Side-chain changes in a minibinder designed against a sugar ABC transporter

The target was a protein from Pseudomonadota annotated as a sugar ABC transporter, and the sequence used may represent only one domain. The site was a mainly helical patch of hydrophobic and acidic side chains. Every structure and binding outcome described here was computed, and none was measured.

Target sequence: MFYIVECSYNAPESEAEWNAFYSQQKLPALISVAGFTTSQRFRAVKSGCPVYLAIHTINDANILSSEDYRLKGGGNFSRWQVCITDWHRNLYEGEGLAPAISSDEILLLSAKPIDFLETELGYQGLEMHAVGLDKSPNYRVAYVLPVEMASLFTDMSGVYLYEPLTPQLQSAEKGKP

Starting 63-residue binder: GEEEEEERKFRYLARQLRRLVRKTSNTSLIRRIIDRLLRRYASDGSEAARRFRRILRELIAQL

Here is the predicted structure of the unmutated complex.
């Protein structure tokens, strides 16, 4: 199950400090929550969507109602909360773990499958169907591409590009029942 | 028909590949993509596919 958190930030003077907090404190705290298996942060490289995105792999939706999640900073941005805009949270069904995006790769999120990526270029799409929280968008497909391919999609409607802000964090207890 | 649809696809792919060649110096990525497309269309005897393969070989030569 994928947990995707999107937001933007409206205070340029503190944005660098907030990003450092999120990447260096909040994200490591979240990956330590029982049932979080992977976590990674991203920044949008196109306009038309929230600027920041985090993808988590979690075991089930009940983890987001757990005390462990709440105590480890789940569901809020602490003292920076007043600067958070465009805040969206979605739960998606999909196969396996969220893909790890390396520094020479880019994450593409699309409203629908991109036939030439799959058919002509052989990139597999990871389909995601909304099952909880906002349920908007209801459907997404993810592609992991070499960063150089970003230029092919700068003008494509319904397609958004994300560069990694962190490596993918993995739980020490990954796959534990 | 089918030939017109294939011709539009090849023009689109060629345009995207030219943009990629113009925007990056990662020649190993470009060669990998072109080699895949040459293999995919190797047995396509249509005039559109022959023109497309010629464009692909020209792009490789420019790397």
């Amino acid at each position: 199950m994928f947990y995707i958190v999107e937001c933007s930030y409206n205070a340029p003077e503190s944005e660098a400090e907030w990003n450092a907090f999120y990447s260096q404190q909040k994200l490591p705290a979240l990956i330590s929550v029982a049932g979080f298996t992977t976590s990674q942060r991203f920044r949008a490289v196109k306009s038309g969507c929230p600027v920041y995105l985090a993808i988590h792999t979690i075991n089930d939706a009940n983890i987001l109602s757990s005390e462990d999640y709440r105590l480890k900073g789940g569901g809020n941005f602490s003292r920076w909360q007043v600067c958070i805009t465009d805040w969206h949270r979605n739960l998606y069904e999909g196969e396996g773990l969220a893909p790890a995006i390396s520094s020479d790769e880019i994450l593409l999120l699309s409203a629908k499958p991109i036939d030439f990526l799959e058919t002509e270029l052989g990139y597999q799409g990871l389909e995601m169907h909304a099952v909880g929280l906002d349920k908007s968008p209801n459907y997404r497909v993810a592609y992991v591409l070499p960063v150089e391919m970003a230029s092919l999609f700068t003008d494509m409607s319904g397609v958004y590009l994300y560069e990694p802000l962190t490596p993918q964090l993995q739980s020490a207890e990954k796959g534990k029942p | 028909g089918e030939e017109e649809e294939e011709e539009r696809k090849f023009r689109y792919l060629a345009r995207q590949l030219r943009r990629l060649v113009r925007k990056t110096s990662n020649t190993s990525l470009i060669r990998r993509i072109i080699d895949r497309l040459l293999r995919r269309y190797a047995s396509d005897g249509s005039e559109a596919a022959r023109r497309f393969r010629r464009i692909l070989r020209e792009l490789i030569a420019q790397l």

On the target, the site comprised the helical residues F116, T119, E120, L121, E148, M149, S151 and L152, the strand residue P146, and the loop residues G122 and Y123. The binder met it with its first and second helices and the loop between them. Each step made one mutation in the best design so far and was compared with that design.

The first step, R19K, changed a first-helix arginine that hydrogen-bonded to the backbone of the target's S151. It was predicted to improve binding and was carried forward. K19 packed against the target's L152, while the binder's Q16 largely withdrew from L152 and its R40 stopped packing on the target's E120. Lysine may fit better beside the leucine, although this exchange of contacts did not clearly explain the gain.

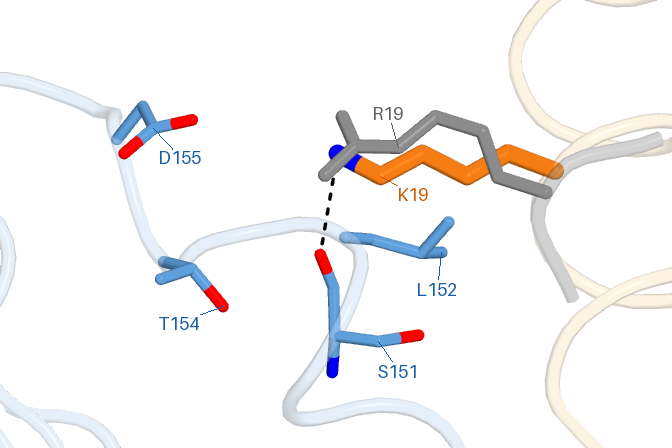
R19K near the target's S151 and L152, with the old side chain in gray, the new one in orange and target residues in blue. The close-ups each come from a single predicted structure, whose polar contacts are dashed; some don't hold up in repeat predictions, and the text doesn't count them.

Earlier in that helix, K9R replaced a lysine that formed a salt bridge with the target's E120. Predicted binding was about the same, so lysine stayed. R9 kept the bridge and added packing on E120, suggesting that either positive side chain could serve.

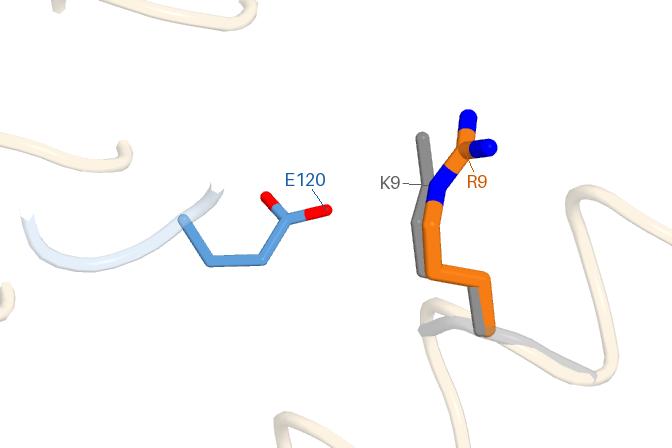
K9R beside the target's E120.

K19E reversed the charge of the lysine lying against the target's L152. The variant was predicted to bind far worse and was discarded. It had no reliable pose from which to read contacts, but a carboxylate plausibly suited neither the leucine nor a generally acidic site.

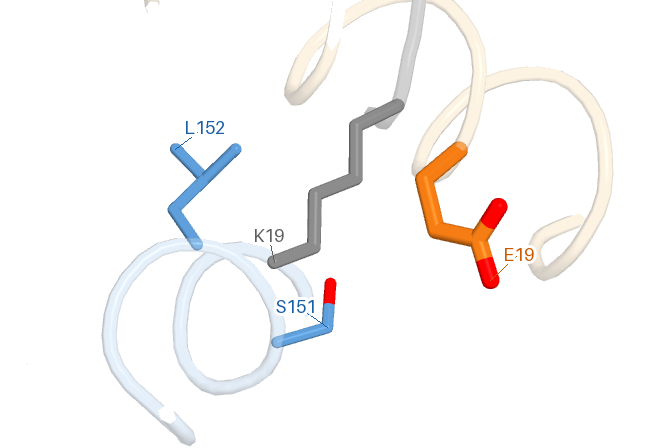
K19E with the target's S151 and L152.

K23F put an aromatic ring in place of a first-helix lysine resting on the target's S151. This made little difference to predicted binding and was not kept. F23 rested on the same serine, which probably offered a ring little hydrophobic surface.

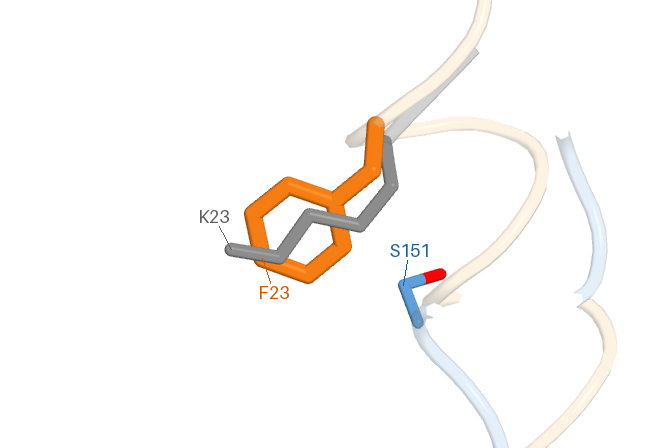
K23F next to the target's S151.

In the second helix, Y41T replaced a tyrosine hydrogen-bonded to the target's E120. A large impairment of binding was predicted, and tyrosine remained. The complex could not be modelled with confidence. Threonine also carries a hydroxyl, but was probably too short to bring it to the glutamate.

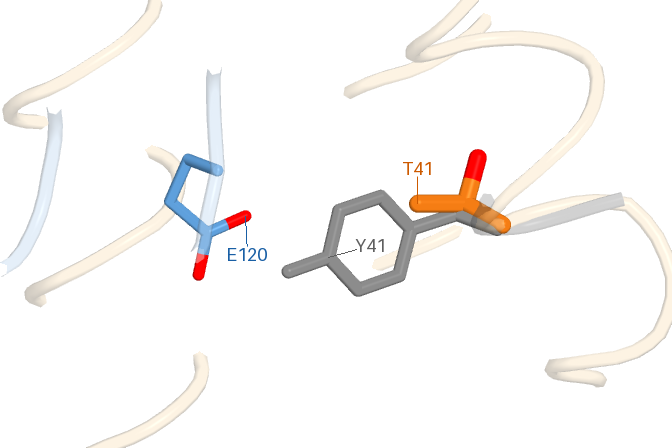
Y41T near the target's E120, with the variant laid onto the earlier design's pose.

R36K altered a second-helix arginine that hydrogen-bonded to the backbone of the target's E120 and L121 and packed on L121. Although it conserved charge, it was predicted to impair binding severely and was rejected. No dependable pose emerged. Arginine's broad guanidinium group can engage neighbouring carbonyls together, which lysine's amine may have been unable to match.

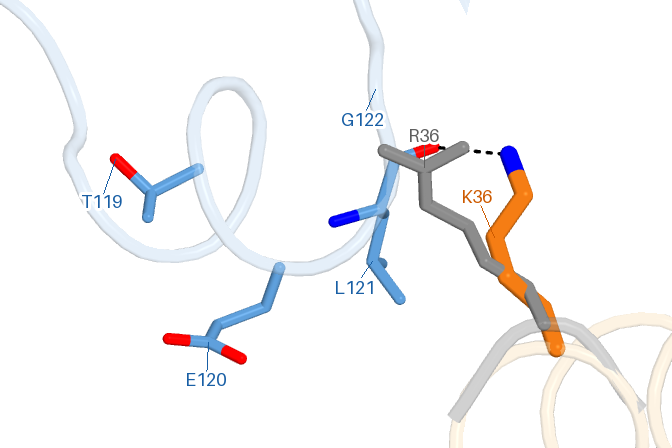
K at binder position 36 replacing R (R36K), alongside the target's T119, E120, L121 and G122.

In the loop, N26A trimmed an asparagine that both hydrogen-bonded to and packed on the target's E148. The design was predicted to bind worse and was set aside. A26 preserved the packing but lost the hydrogen bond, the likely cost, which a new bond from the binder's R40 to the target's T119 backbone did not offset.

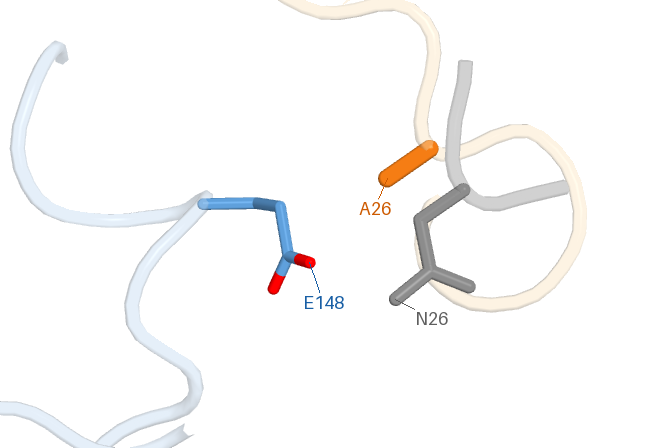
N26A beside the target's E148.

N26Y gave the same partner of E148 a much larger side chain. This variant, predicted to bind far worse, was also dropped, and its placement was uncertain. Together with the alanine result, it suggested that the loop needed a hydrogen-bond donor of compact size.

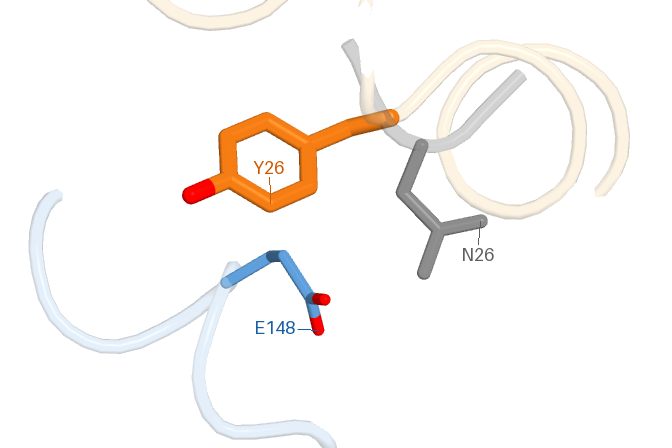
N26Y beside the target's E148.

K19N exchanged the lysine on the target's L152 for a shorter, neutral residue. It was predicted to impair binding, so lysine was retained. N19 made no consistent target contact, and the binder's K23 lost its packing on the target's S151. Length and positive charge, shared by lysine and arginine, both appeared useful here.

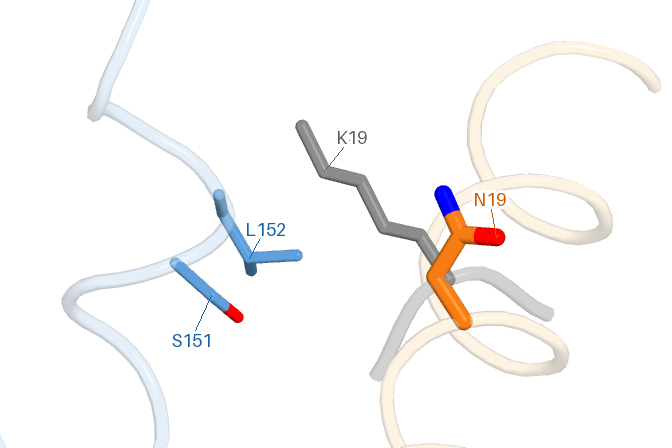
K19N with the target's S151 and L152.

L29Q made a second-helix leucine, which packed on the target's P146, polar. The variant was predicted to bind much worse and went no further. It yielded no trustworthy pose, but an amide would presumably give up water against the proline ring without gaining a partner.

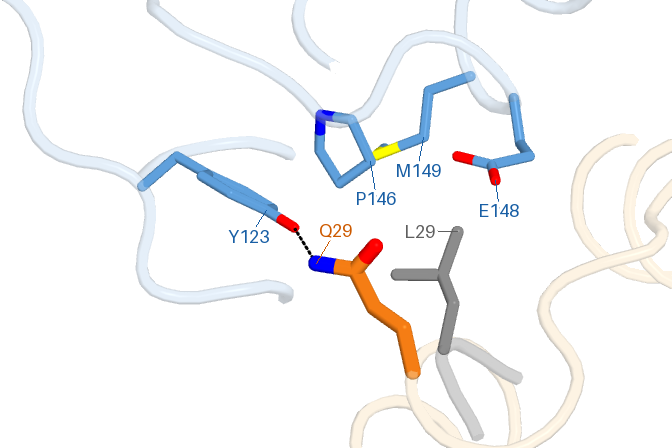
L29Q among the target's Y123, P146, E148 and M149.

L20R introduced a charge where a first-helix leucine lay against the target's M149. Binding was predicted to be greatly impaired, and leucine stayed. With no credible pose available, the likely explanation was that this hydrophobic spot could not accommodate a long, charged side chain, despite the acidic residues nearby.

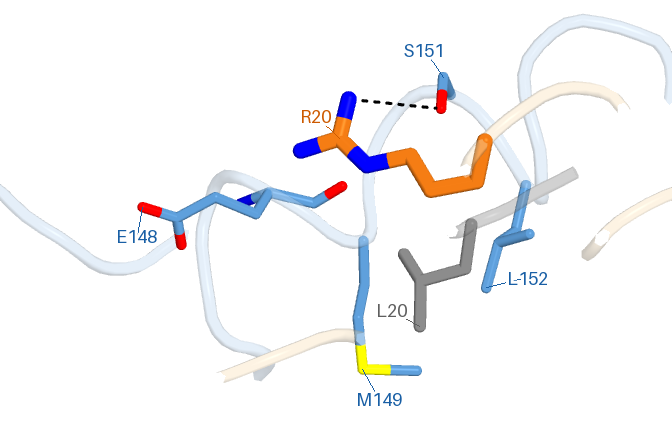
L20R among the target's E148, M149, S151 and L152.

Q16M replaced a first-helix glutamine that by then only grazed the target's L152. The design was predicted to bind better and became the best design so far. M16 packed on the target's F116, L121 and L152, and the binder's R40 regained its packing on E120. The flexible, nonpolar methionine apparently filled a hydrophobic hollow that the amide had used poorly.

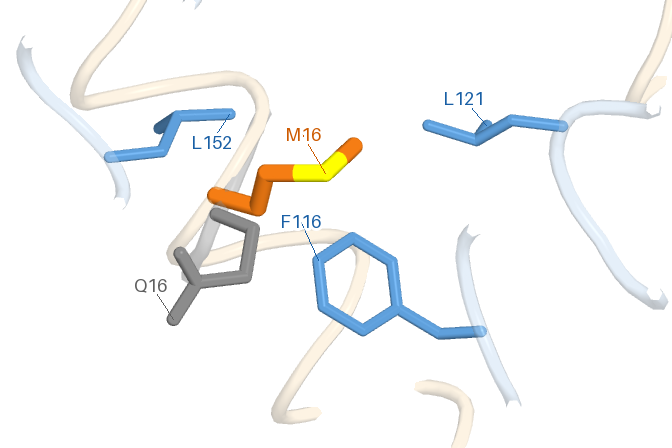
Q16M with the target's F116, L121 and L152.

I33F enlarged a second-helix isoleucine that had only marginal contact with the target's L121. Predicted binding was essentially unchanged, and the mutation was not adopted. F33 reached the target's L121, Y123 and M149, but the binder's L20 lost its packing on M149 and its R36 lost the bond to the L121 backbone. The gains and losses may have cancelled.

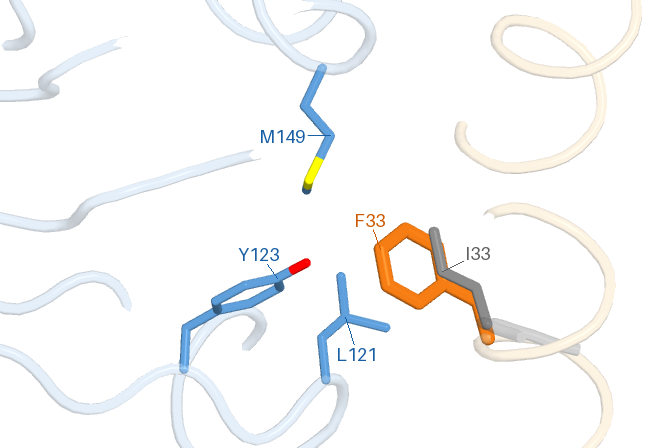
I33F with the target's L121, Y123 and M149.

Y12F removed the hydroxyl from a first-helix tyrosine packed on the target's F116. It was predicted to improve binding and joined R19K and Q16M in the best design so far. F12 packed on the same residue, so the contacts did not account for the gain. Possibly the hydroxyl had been unfavourable in these hydrophobic surroundings.

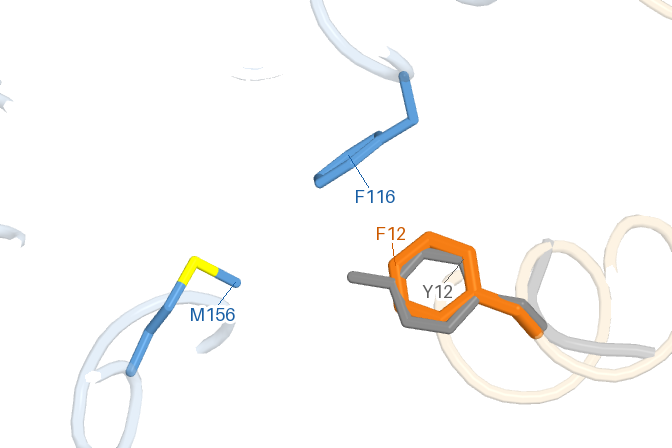
Y12F near the target's F116 and M156.

K23V shortened the lysine that now just brushed the target's S151. The variant was predicted to bind about as well and was not taken up. V23 made similarly faint contact. As phenylalanine had also been neutral, this position seemed to contribute little.

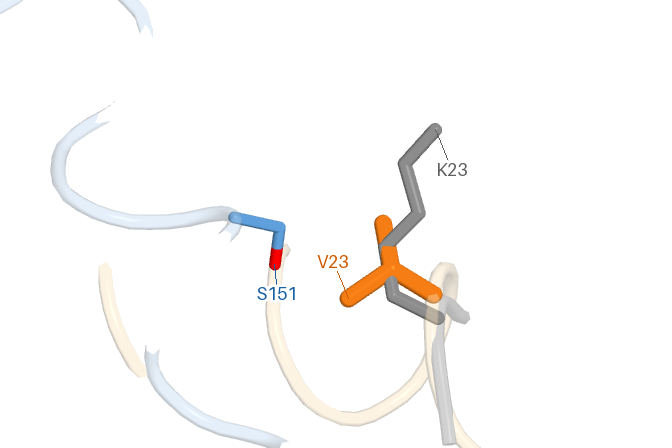
K23V next to the target's S151.

L29F placed a larger hydrophobe where leucine met the target's P146. This was predicted to impair binding, and leucine was kept. F29 touched the target's P146, E148 and M149, but the binder's L20 lost contact with M149. The ring may have crowded its neighbour, which, with the glutamine result, implied that both size and hydrophobicity mattered.

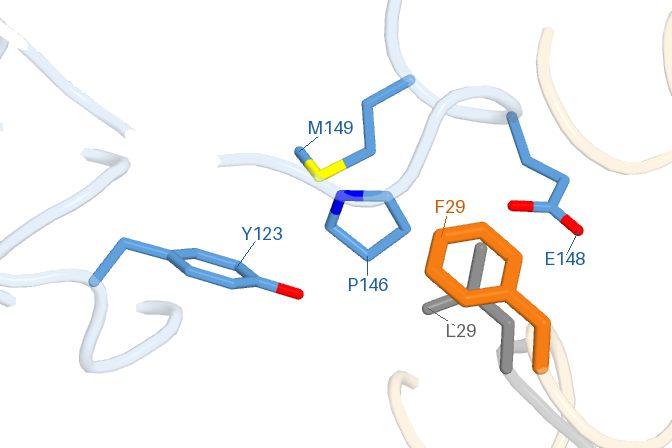
L29F among the target's Y123, P146, E148 and M149.

M16V substituted a short, branched residue for the methionine spanning the target's F116, L121 and L152. The design was predicted to bind worse, so methionine remained. V16 reached only L152. The position evidently called for reach as well as nonpolar character, and neither valine nor glutamine offered both.

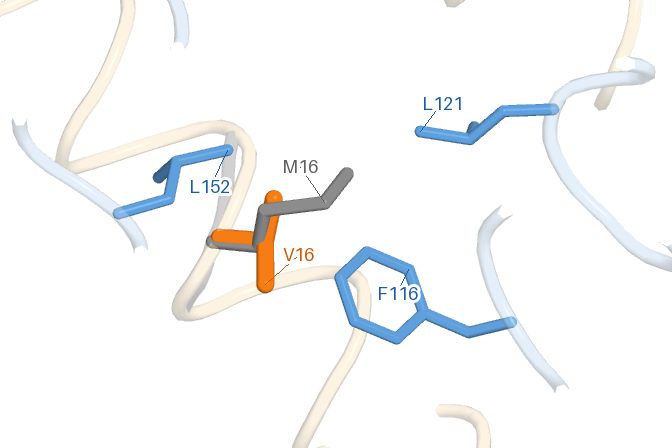
M16V with the target's F116, L121 and L152.

K9Y replaced the lysine salt-bridged to the target's E120 with a neutral aromatic residue. It was predicted to bind far worse and was rejected. Y9 hydrogen-bonded to and packed on E120, but the salt bridge was gone and the binder's M16 lost contact with the target's L121. Since arginine had been tolerated, the missing charge was a likely cause, perhaps compounded by the ring's bulk.

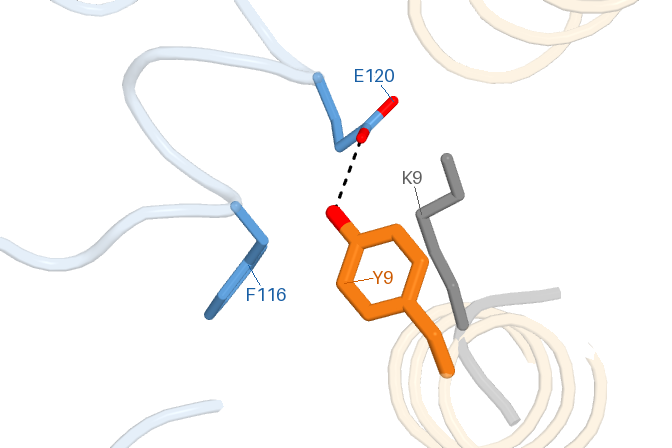
K9Y near the target's F116 and E120.

The best design overall carried Y12F/Q16M/R19K. It had a confidently modelled interface, in which K19 both packed on the target's L152 and hydrogen-bonded to the S151 backbone, and it was predicted to bind far better than the starting design.

Final binder sequence: GEEEEEERKFRFLARMLRKLVRKTSNTSLIRRIIDRLLRRYASDGSEAARRFRRILRELIAQL

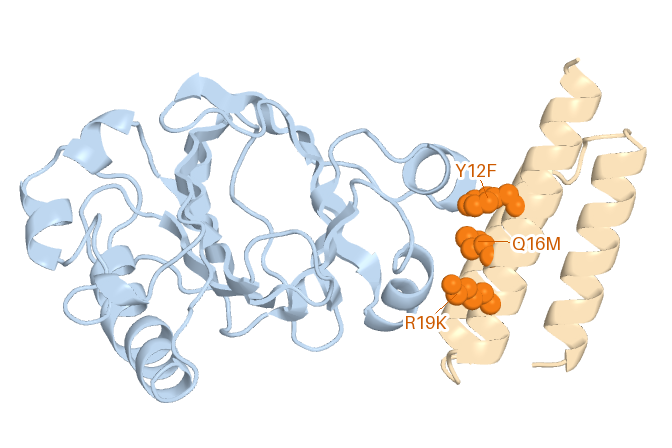
The final complex, with the target in pale blue, the binder in pale orange and the side chains that differ from the start as orange spheres.

The predictions favored a binder that covered the target's hydrophobic surface with well-fitted side chains: phenylalanine at binder position 12 against F116, methionine at 16 across F116, L121 and L152, and leucines at 20 and 29 against M149 and P146. Around this core they favored specific polar partners: lysine or arginine at 9 and tyrosine at 41 for the target's E120, arginine at 36 for the E120 and L121 backbone, asparagine at 26 for E148, and lysine at 19 beside S151 and L152. The binder's L13, L37 and R40 also met E120, and its T24 met E148, but these were not varied. Position 23 tolerated both substitutions tried, and added bulk at 33 brought no net benefit. The changes to avoid were charge at 20, polarity or bulk at 29, short side chains at 16 or 41, loss of positive charge at 9 or 19, lysine at 36, and alanine or tyrosine at 26.